User: The target is ClpA, the ATP-binding subunit of the ATP-dependent Clp protease from Actinomycetes, possibly just one domain of it.

Target sequence: MFERFTKDARSAVVDAQQVARHAHSDQIDSRHLLVALAECAGPARTALADGGVDTAALVESARARIEAGDALDPAALAAVGIDLDEVTRATEATFGEGALARAGRTLRGRRKHIPFTPDAKKSLELALREAIRLGSKEIHGGHLLLGLTRGESPARTLLSDAGADVDRVRHLAEGSSRAA

Starting minibinder, 74 residues: SEAEELDRLEYRRARRRARRARRRDGEDVAGVSDEDLIQFYRTIFRALAEGSDPEYEPGADFETPEDLEDEDDD

Predicted structure:
Amino acid sequence: MFERFTKDARSAVVDAQQVARHAHSDQIDSRHLLVALAECAGPARTALADGGVDTAALVESARARIEAGDALDPAALAAVGIDLDEVTRATEATFGEGALARAGRTLRGRRKHIPFTPDAKKSLELALREAIRLGSKEIHGGHLLLGLTRGESPARTLLSDAGADVDRVRHLAEGSSRAA
Amino acid sequence: SEAEELDRLEYRRARRRARRARRRDGEDVAGVSDEDLIQFYRTIFRALAEGSDPEYEPGADFETPEDLEDEDDD
């Protein structure tokens, strides 16, 4: 009975990969999917906005959190005796400015793919189940949003931290899914 | 052809993923037919391949090395 993703759902899956690549993430989790959904016009962005979420602010904050969590943390390195500034300076004195950052990107960029986390895979599978429950032959962004927020997830945490009424957002997403 | 070989790989990986989802997380996919679940994963793999490098393998973003070791599930 399932036939395809709608354009917004397909874009969210593809764009989550690009969110992860831009942030140099080792894995795609529900946060990357949420960013992609919030950036794309469609049922998910509509449900967020109707639920009172400033989607532009949500995207900006979420991207910053993803990038900060995946970057080298100077405080953590200092705790084990590594001075990131000194390593960067020494590396760049030998190989030129930006060499350490390029080396990190090169190692990650050699991956042809970035795997989805178990949590992200579960969220996508739950979205399919929600689409079938709601009588849709297609999965749209509202179904993805329902899957991302059904249980605890990094995406649900981001929404809660942004002040979202997650239950209201989910209710709005269910209403729009019936029109699909 | 190479396109036909990639399509067969996509299907095999989608079917394997569907079987693993049923075995490990059956409650999460309860009420979903095997055909729908396979088509679901194929749609994901195809979408990711269309936006990727020419060397992208179908399903690579969804499967770990351990998942690939079960290719005999056909």

What does the site look like?

Reply: The binder's second helix lies against a hydrophobic patch that includes target F2, F5, L124, L128 and I139. Its first helix passes target E125 and R129, and a later loop runs along target K112, H113 and F116. All structures and effects on binding here are computed predictions, not measurements.

User: What does A21S/E55S do in round 1?

Reply: Binder A21, in the first helix, grazes target E125, while loop residue E55 forms a salt bridge with target K112. The modelled interaction gets stronger, and this becomes the running best. S21 hydrogen-bonds to E125 and S55 to K112. Either hydroxyl could be helping, as the mutations come together.

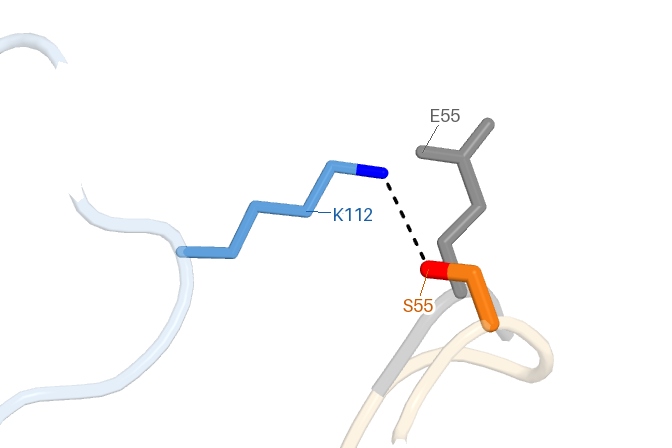
E55S beside target K112, with the old side chain gray, the new one orange and target residues blue. The close-ups each come from a single predicted structure, whose polar contacts are dashed; some don't hold up in repeat predictions, and the text doesn't count them.

User: And D61F in round 2?

Reply: Binder D61, in the loop, hydrogen-bonds to target Q17 and pairs backbones with target F116. The mutation is predicted to impair binding. F61 rests against target K112 and H113 instead, which probably fails to make up for those lost bonds.

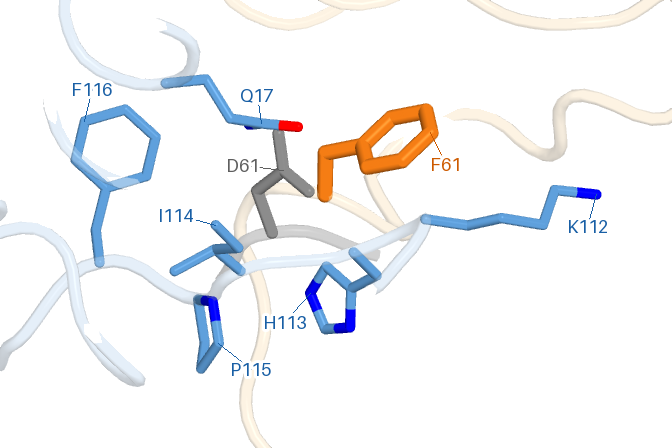
D61F with target Q17, K112, H113 and F116.

User: What about A18V in round 3?

Reply: Binder A18 sits in the first helix without a lasting target contact. The modelled interaction gets weaker. Valine makes no lasting contact either, and although contacts shift around binder D28, they offer no clear explanation.

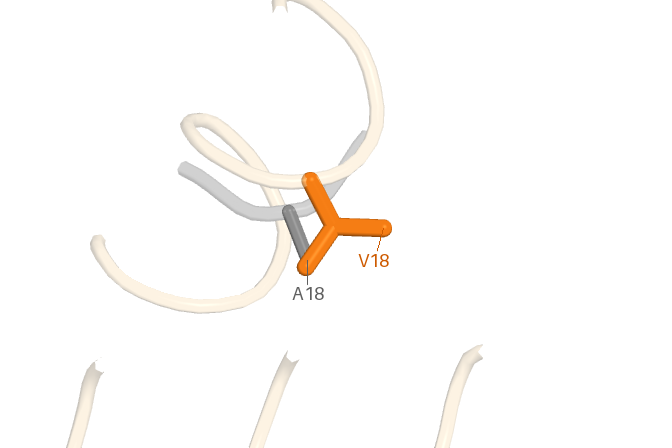
A18V, with no target residue near enough to show.

User: Round 4 is E27A/R46P. What happens?

Reply: Binder E27, in the first helix, bonds through its backbone to target R129; R46, in the second, has no stable partner on the target. Predicted binding is greatly impaired. A27 keeps the backbone bond, so proline disrupting the second helix is a plausible cause, though it is not tested alone.

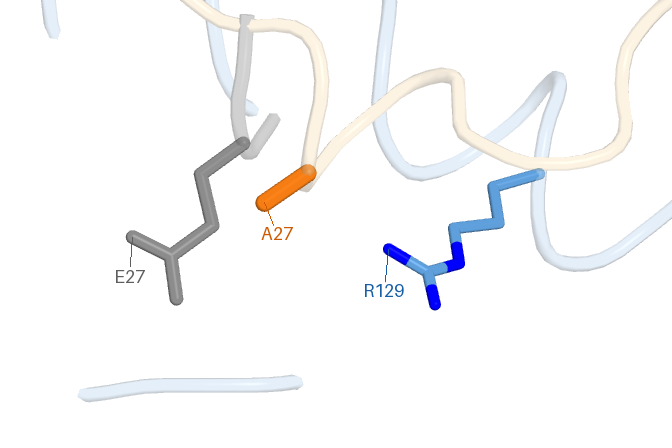
E27A next to target R129.

User: How does F40W fare in round 5?

Reply: From the second helix, binder F40 nestles among target F2, F5, L124, E125, L128 and I139. Tryptophan weakens the modelled interaction. It reaches target L144 and hydrogen-bonds to the L124 backbone, but loses F2 and E125. The pocket seems better shaped for the smaller ring.

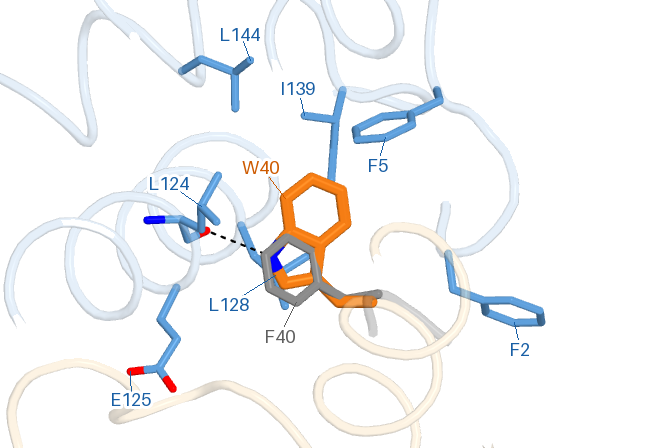
F40W among target F2, F5, L124, E125, L128, I139 and L144.

User: What does D61I give in round 6?

Reply: It replaces the binder aspartate bonded to target Q17 and F116, and is predicted to impair binding. I61 touches target Q17 and H113 without those hydrogen bonds. Both hydrophobic replacements lose them, suggesting that aspartate helps position this loop.

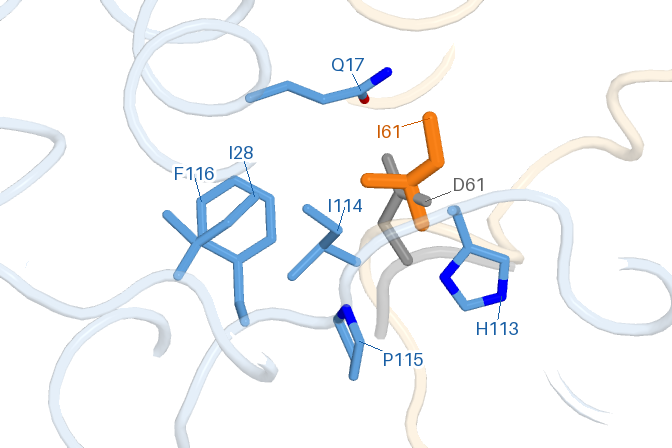
D61I with target Q17, H113 and F116.

User: And round 7, A47G/E50N?

Reply: In the binder's second helix, A47 leans on target R10 and E50 forms a salt bridge with it. The modelled interaction gets weaker. G47 only brushes target V14, and N50 has no lasting contact. Lost packing, lost charge pairing or glycine's flexibility could each contribute.

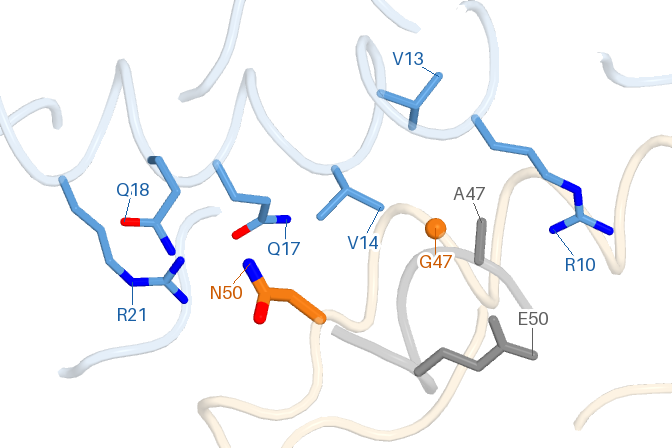
A47G/E50N near target R10, V13 and V14.

User: What comes of L48Q in round 8?

Reply: Binder L48, in the second helix, lies against target V13, V14 and Q17. Glutamine is predicted to improve binding and joins A21S/E55S in the running best. Q48 contacts target H113 and F116, and the binder shifts: its D25 gains a salt bridge with target R129, its D28 settles against that arginine, and its S21 loses the bond to target E125. The benefit may come from this wider rearrangement as much as from a polar side chain beside H113.

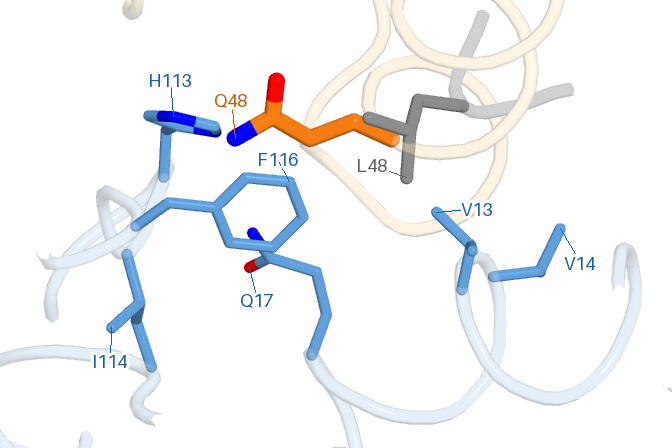
L48Q with target V13, V14, Q17, H113 and F116.

User: What about F62W in round 9?

Reply: Binder loop residue F62 now touches target F116 and K121. Predicted binding is essentially unchanged, so the running best keeps phenylalanine. W62 adds target L124, but binder D67 loses a salt bridge with K121, perhaps offsetting that gain.

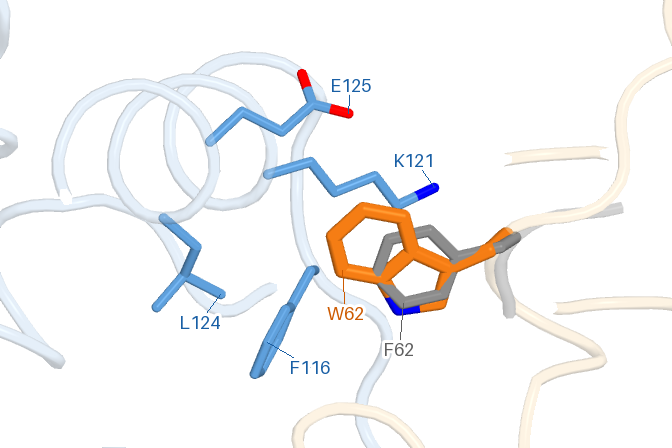
F62W beside target F116, K121 and L124.

User: Round 10 tries T43L. What is the result?

Reply: Binder T43, in the second helix, rests on target F5. The modelled interaction becomes much weaker. Leucine keeps F5 and reaches target R4, while binder A47 loses target R10 and binder D67 loses its salt bridge. The extra bulk may disturb how the helix sits.

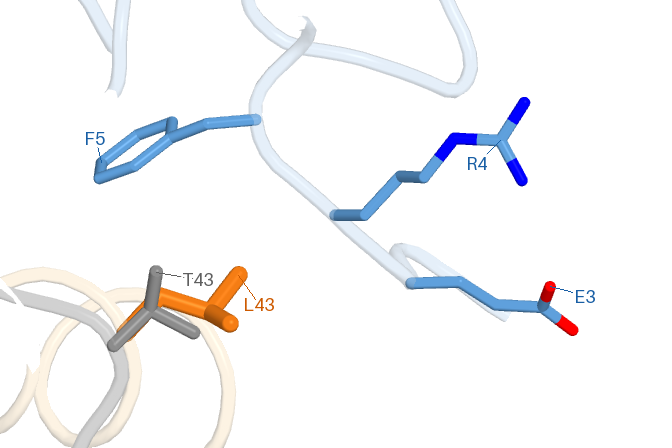
T43L with target E3, R4 and F5.

User: And A47W/T64D in round 11?

Reply: Binder A47 fits against target R10 and V13, and loop residue T64 skims target K121. The pair is predicted to impair binding severely. The binder cannot be placed reliably, so new contacts are unknown. Tryptophan may crowd the space alanine occupies, but T64D could also matter.

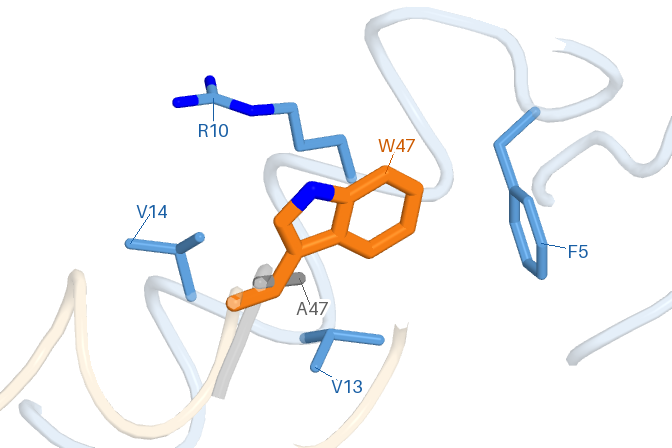
A47W near target F5, R10, V13 and V14.

User: What does G51L do in round 12?

Reply: Binder G51 ends the second helix, its backbone hydrogen-bonded to target R21. With leucine, the modelled interaction is far weaker and no dependable arrangement emerges. The helix end may need glycine's small size or backbone freedom.

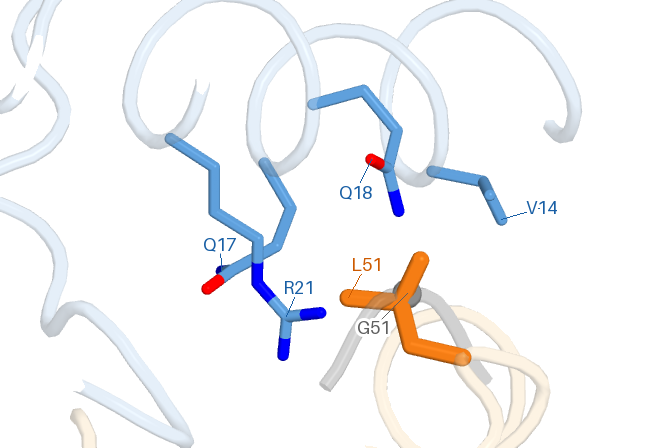
G51L with target V14, Q17, Q18 and R21.

User: How about D28P/Q48F in round 13?

Reply: Binder D28, in the first helix, forms a salt bridge with target R129, and Q48 contacts target H113 and F116. Predicted binding is sharply impaired, leaving the binder's position uncertain. Proline removes a charge and may distort the helix, while phenylalanine removes a polar amide; their effects cannot be separated.

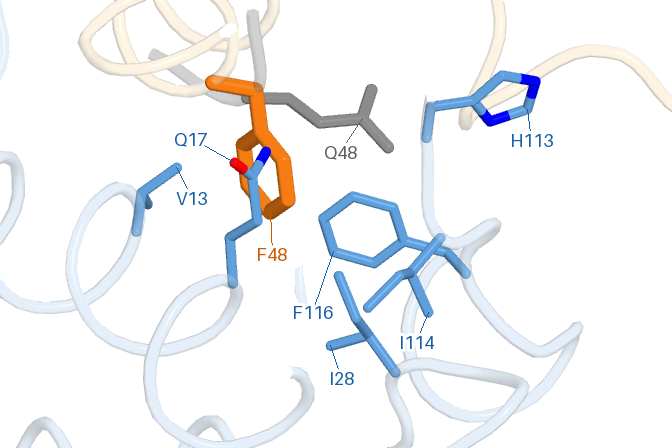
Q48F among target V13, Q17, H113 and F116.

User: What follows from D28E/Y41R in round 14?

Reply: Binder D28 pairs with target R129, while Y41, in the second helix, lies against target E125 and hydrogen-bonds to it. The modelled interaction gets much weaker, with no trustworthy placement. Since D28E preserves the charge, losing the tyrosine seems the likelier cause, though the longer acid may also fit poorly.

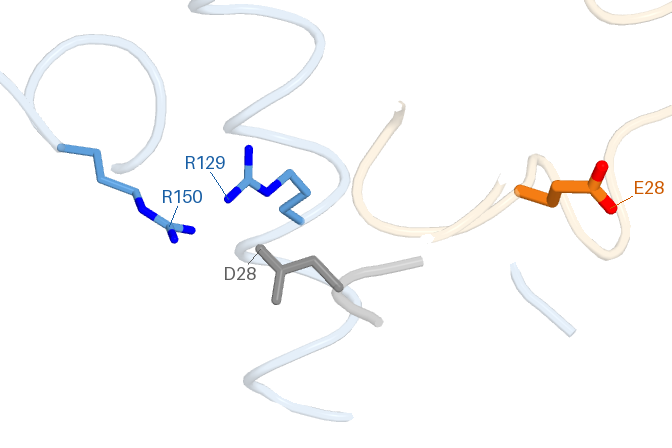
D28E overlaid on the earlier design's pose, with target R129 and R150.

User: And T43W/D53R in round 15?

Reply: Binder T43 contacts target F5, and loop residue D53 lightly touches target R21 and K112. These mutations are predicted to impair binding greatly. The binder shifts, W43 meets target F5 and R10, and R53 finds no stable partner. As with T43L, binder A47 loses R10, suggesting that position 43 tolerates bulk poorly. Arginine near positive target residues may add a cost.

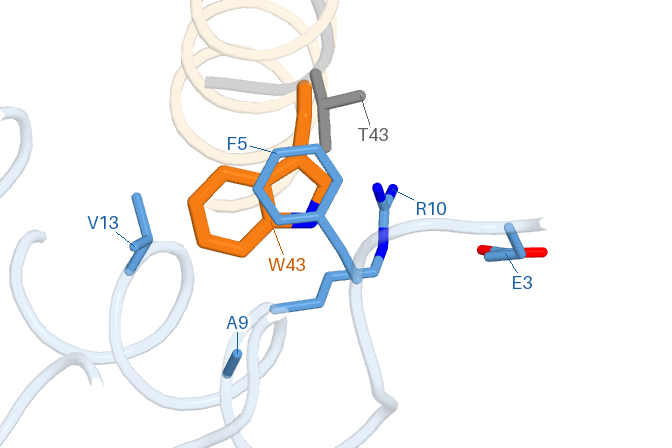
T43W with target F5, R10 and V13.

User: Round 16 is D36I/G51Y. How does it do?

Reply: Binder D36, in the second helix, touches target F2 and E3 and hydrogen-bonds to the F2 backbone; G51 bonds to target R21. The modelled interaction weakens greatly. I36 still touches F2 and Y51 meets target V14 and Q18, but neither keeps its hydrogen bond. Either loss could be responsible.

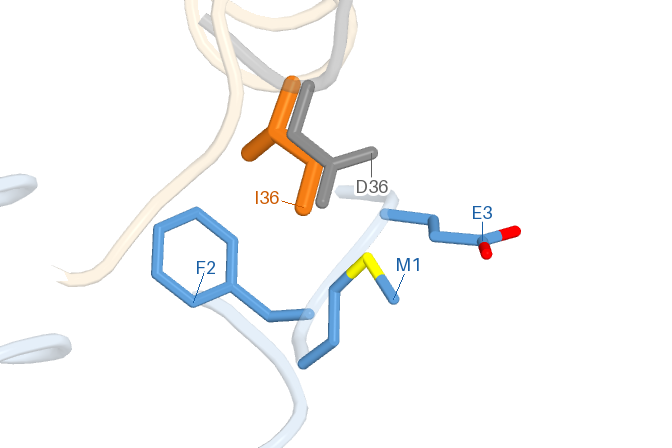
D36I beside target M1, F2 and E3.

User: What about S21L/F62W in round 17?

Reply: Binder S21 has no lasting target contact in the running best, and F62 touches target F116 and K121. The modelled interaction gets stronger, so both mutations are carried forward. L21 lies against target E125, and W62 against target K121 and L124. Because F62W alone changes little, leucine probably supplies the gain by covering the glutamate's carbon chain, although it may need W62 to do so.

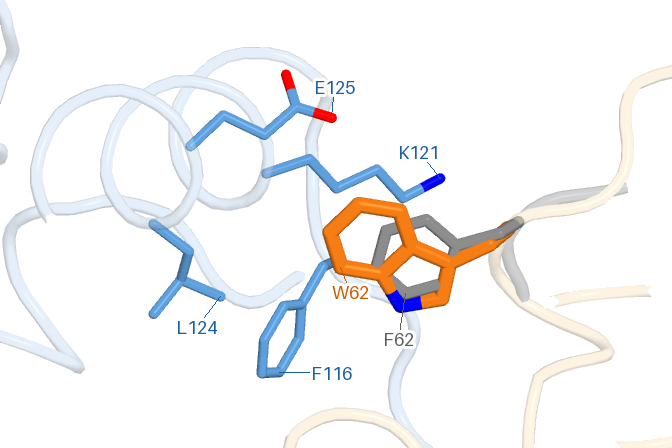
F62W with target F116, K121, L124 and E125.

User: And A3E in round 18?

Reply: Binder A3, early in the first helix, does not engage the target. Predicted binding stays about level, and the running best is unchanged. Glutamate finds no lasting partner either, which probably explains the indifference.

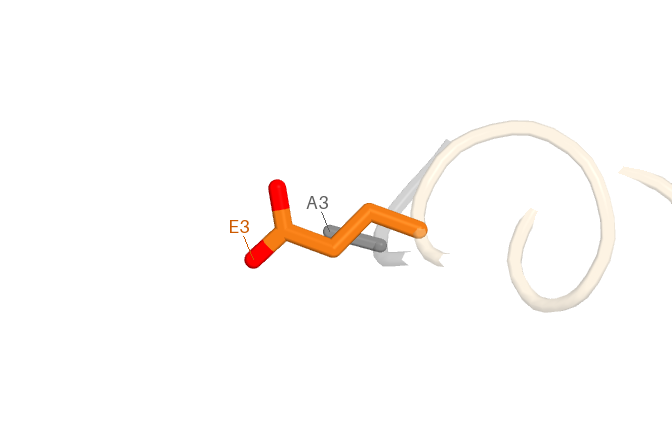
A3E, with no target residue close enough to appear.

User: Which design is best overall?

Reply: The round 17 design, carrying A21L/L48Q/E55S/F62W relative to the start. Its modelled interaction is far stronger than the starting design's, and its interface is predicted with confidence.

Its sequence: SEAEELDRLEYRRARRRARRLRRRDGEDVAGVSDEDLIQFYRTIFRAQAEGSDPSYEPGADWETPEDLEDEDDD

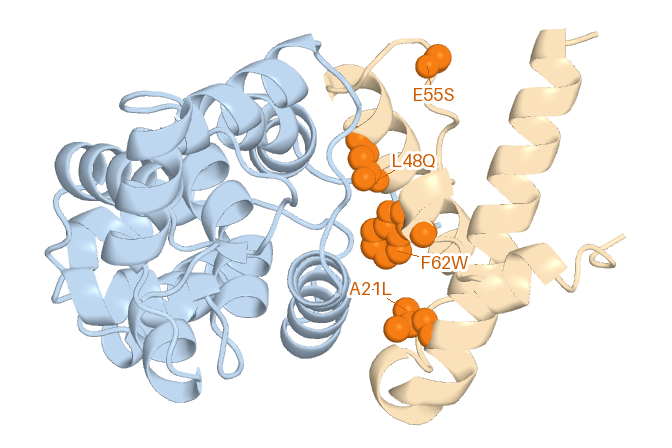
The whole final complex, with the target pale blue, the binder pale orange and side chains that differ from the start as orange spheres.

User: What does this target want from a binder?

Reply: The predictions favor a closely fitting second helix: phenylalanine at binder position 40 against target F5, L128 and I139, hydrophobic I44 nearby, and compact T43, A47 and G51. Around that core, they favor polar partners: binder D36 for the target F2 backbone, Y41 for target E125, Q48 for target H113, and D61 for the target F116 backbone. Binder acids D25 and D28 meet target R129, and E50 meets target R10. Binder L21 and W62 together add packing around target K121, L124 and E125.

The predictions argue against enlarging binder positions 40, 43 or 51, or making position 61 hydrophobic. Less certainly, since the evidence comes from paired mutations, they also disfavor prolines in the helices, glycine or tryptophan at position 47, and giving up the polar contacts of binder D36, Y41 and E50.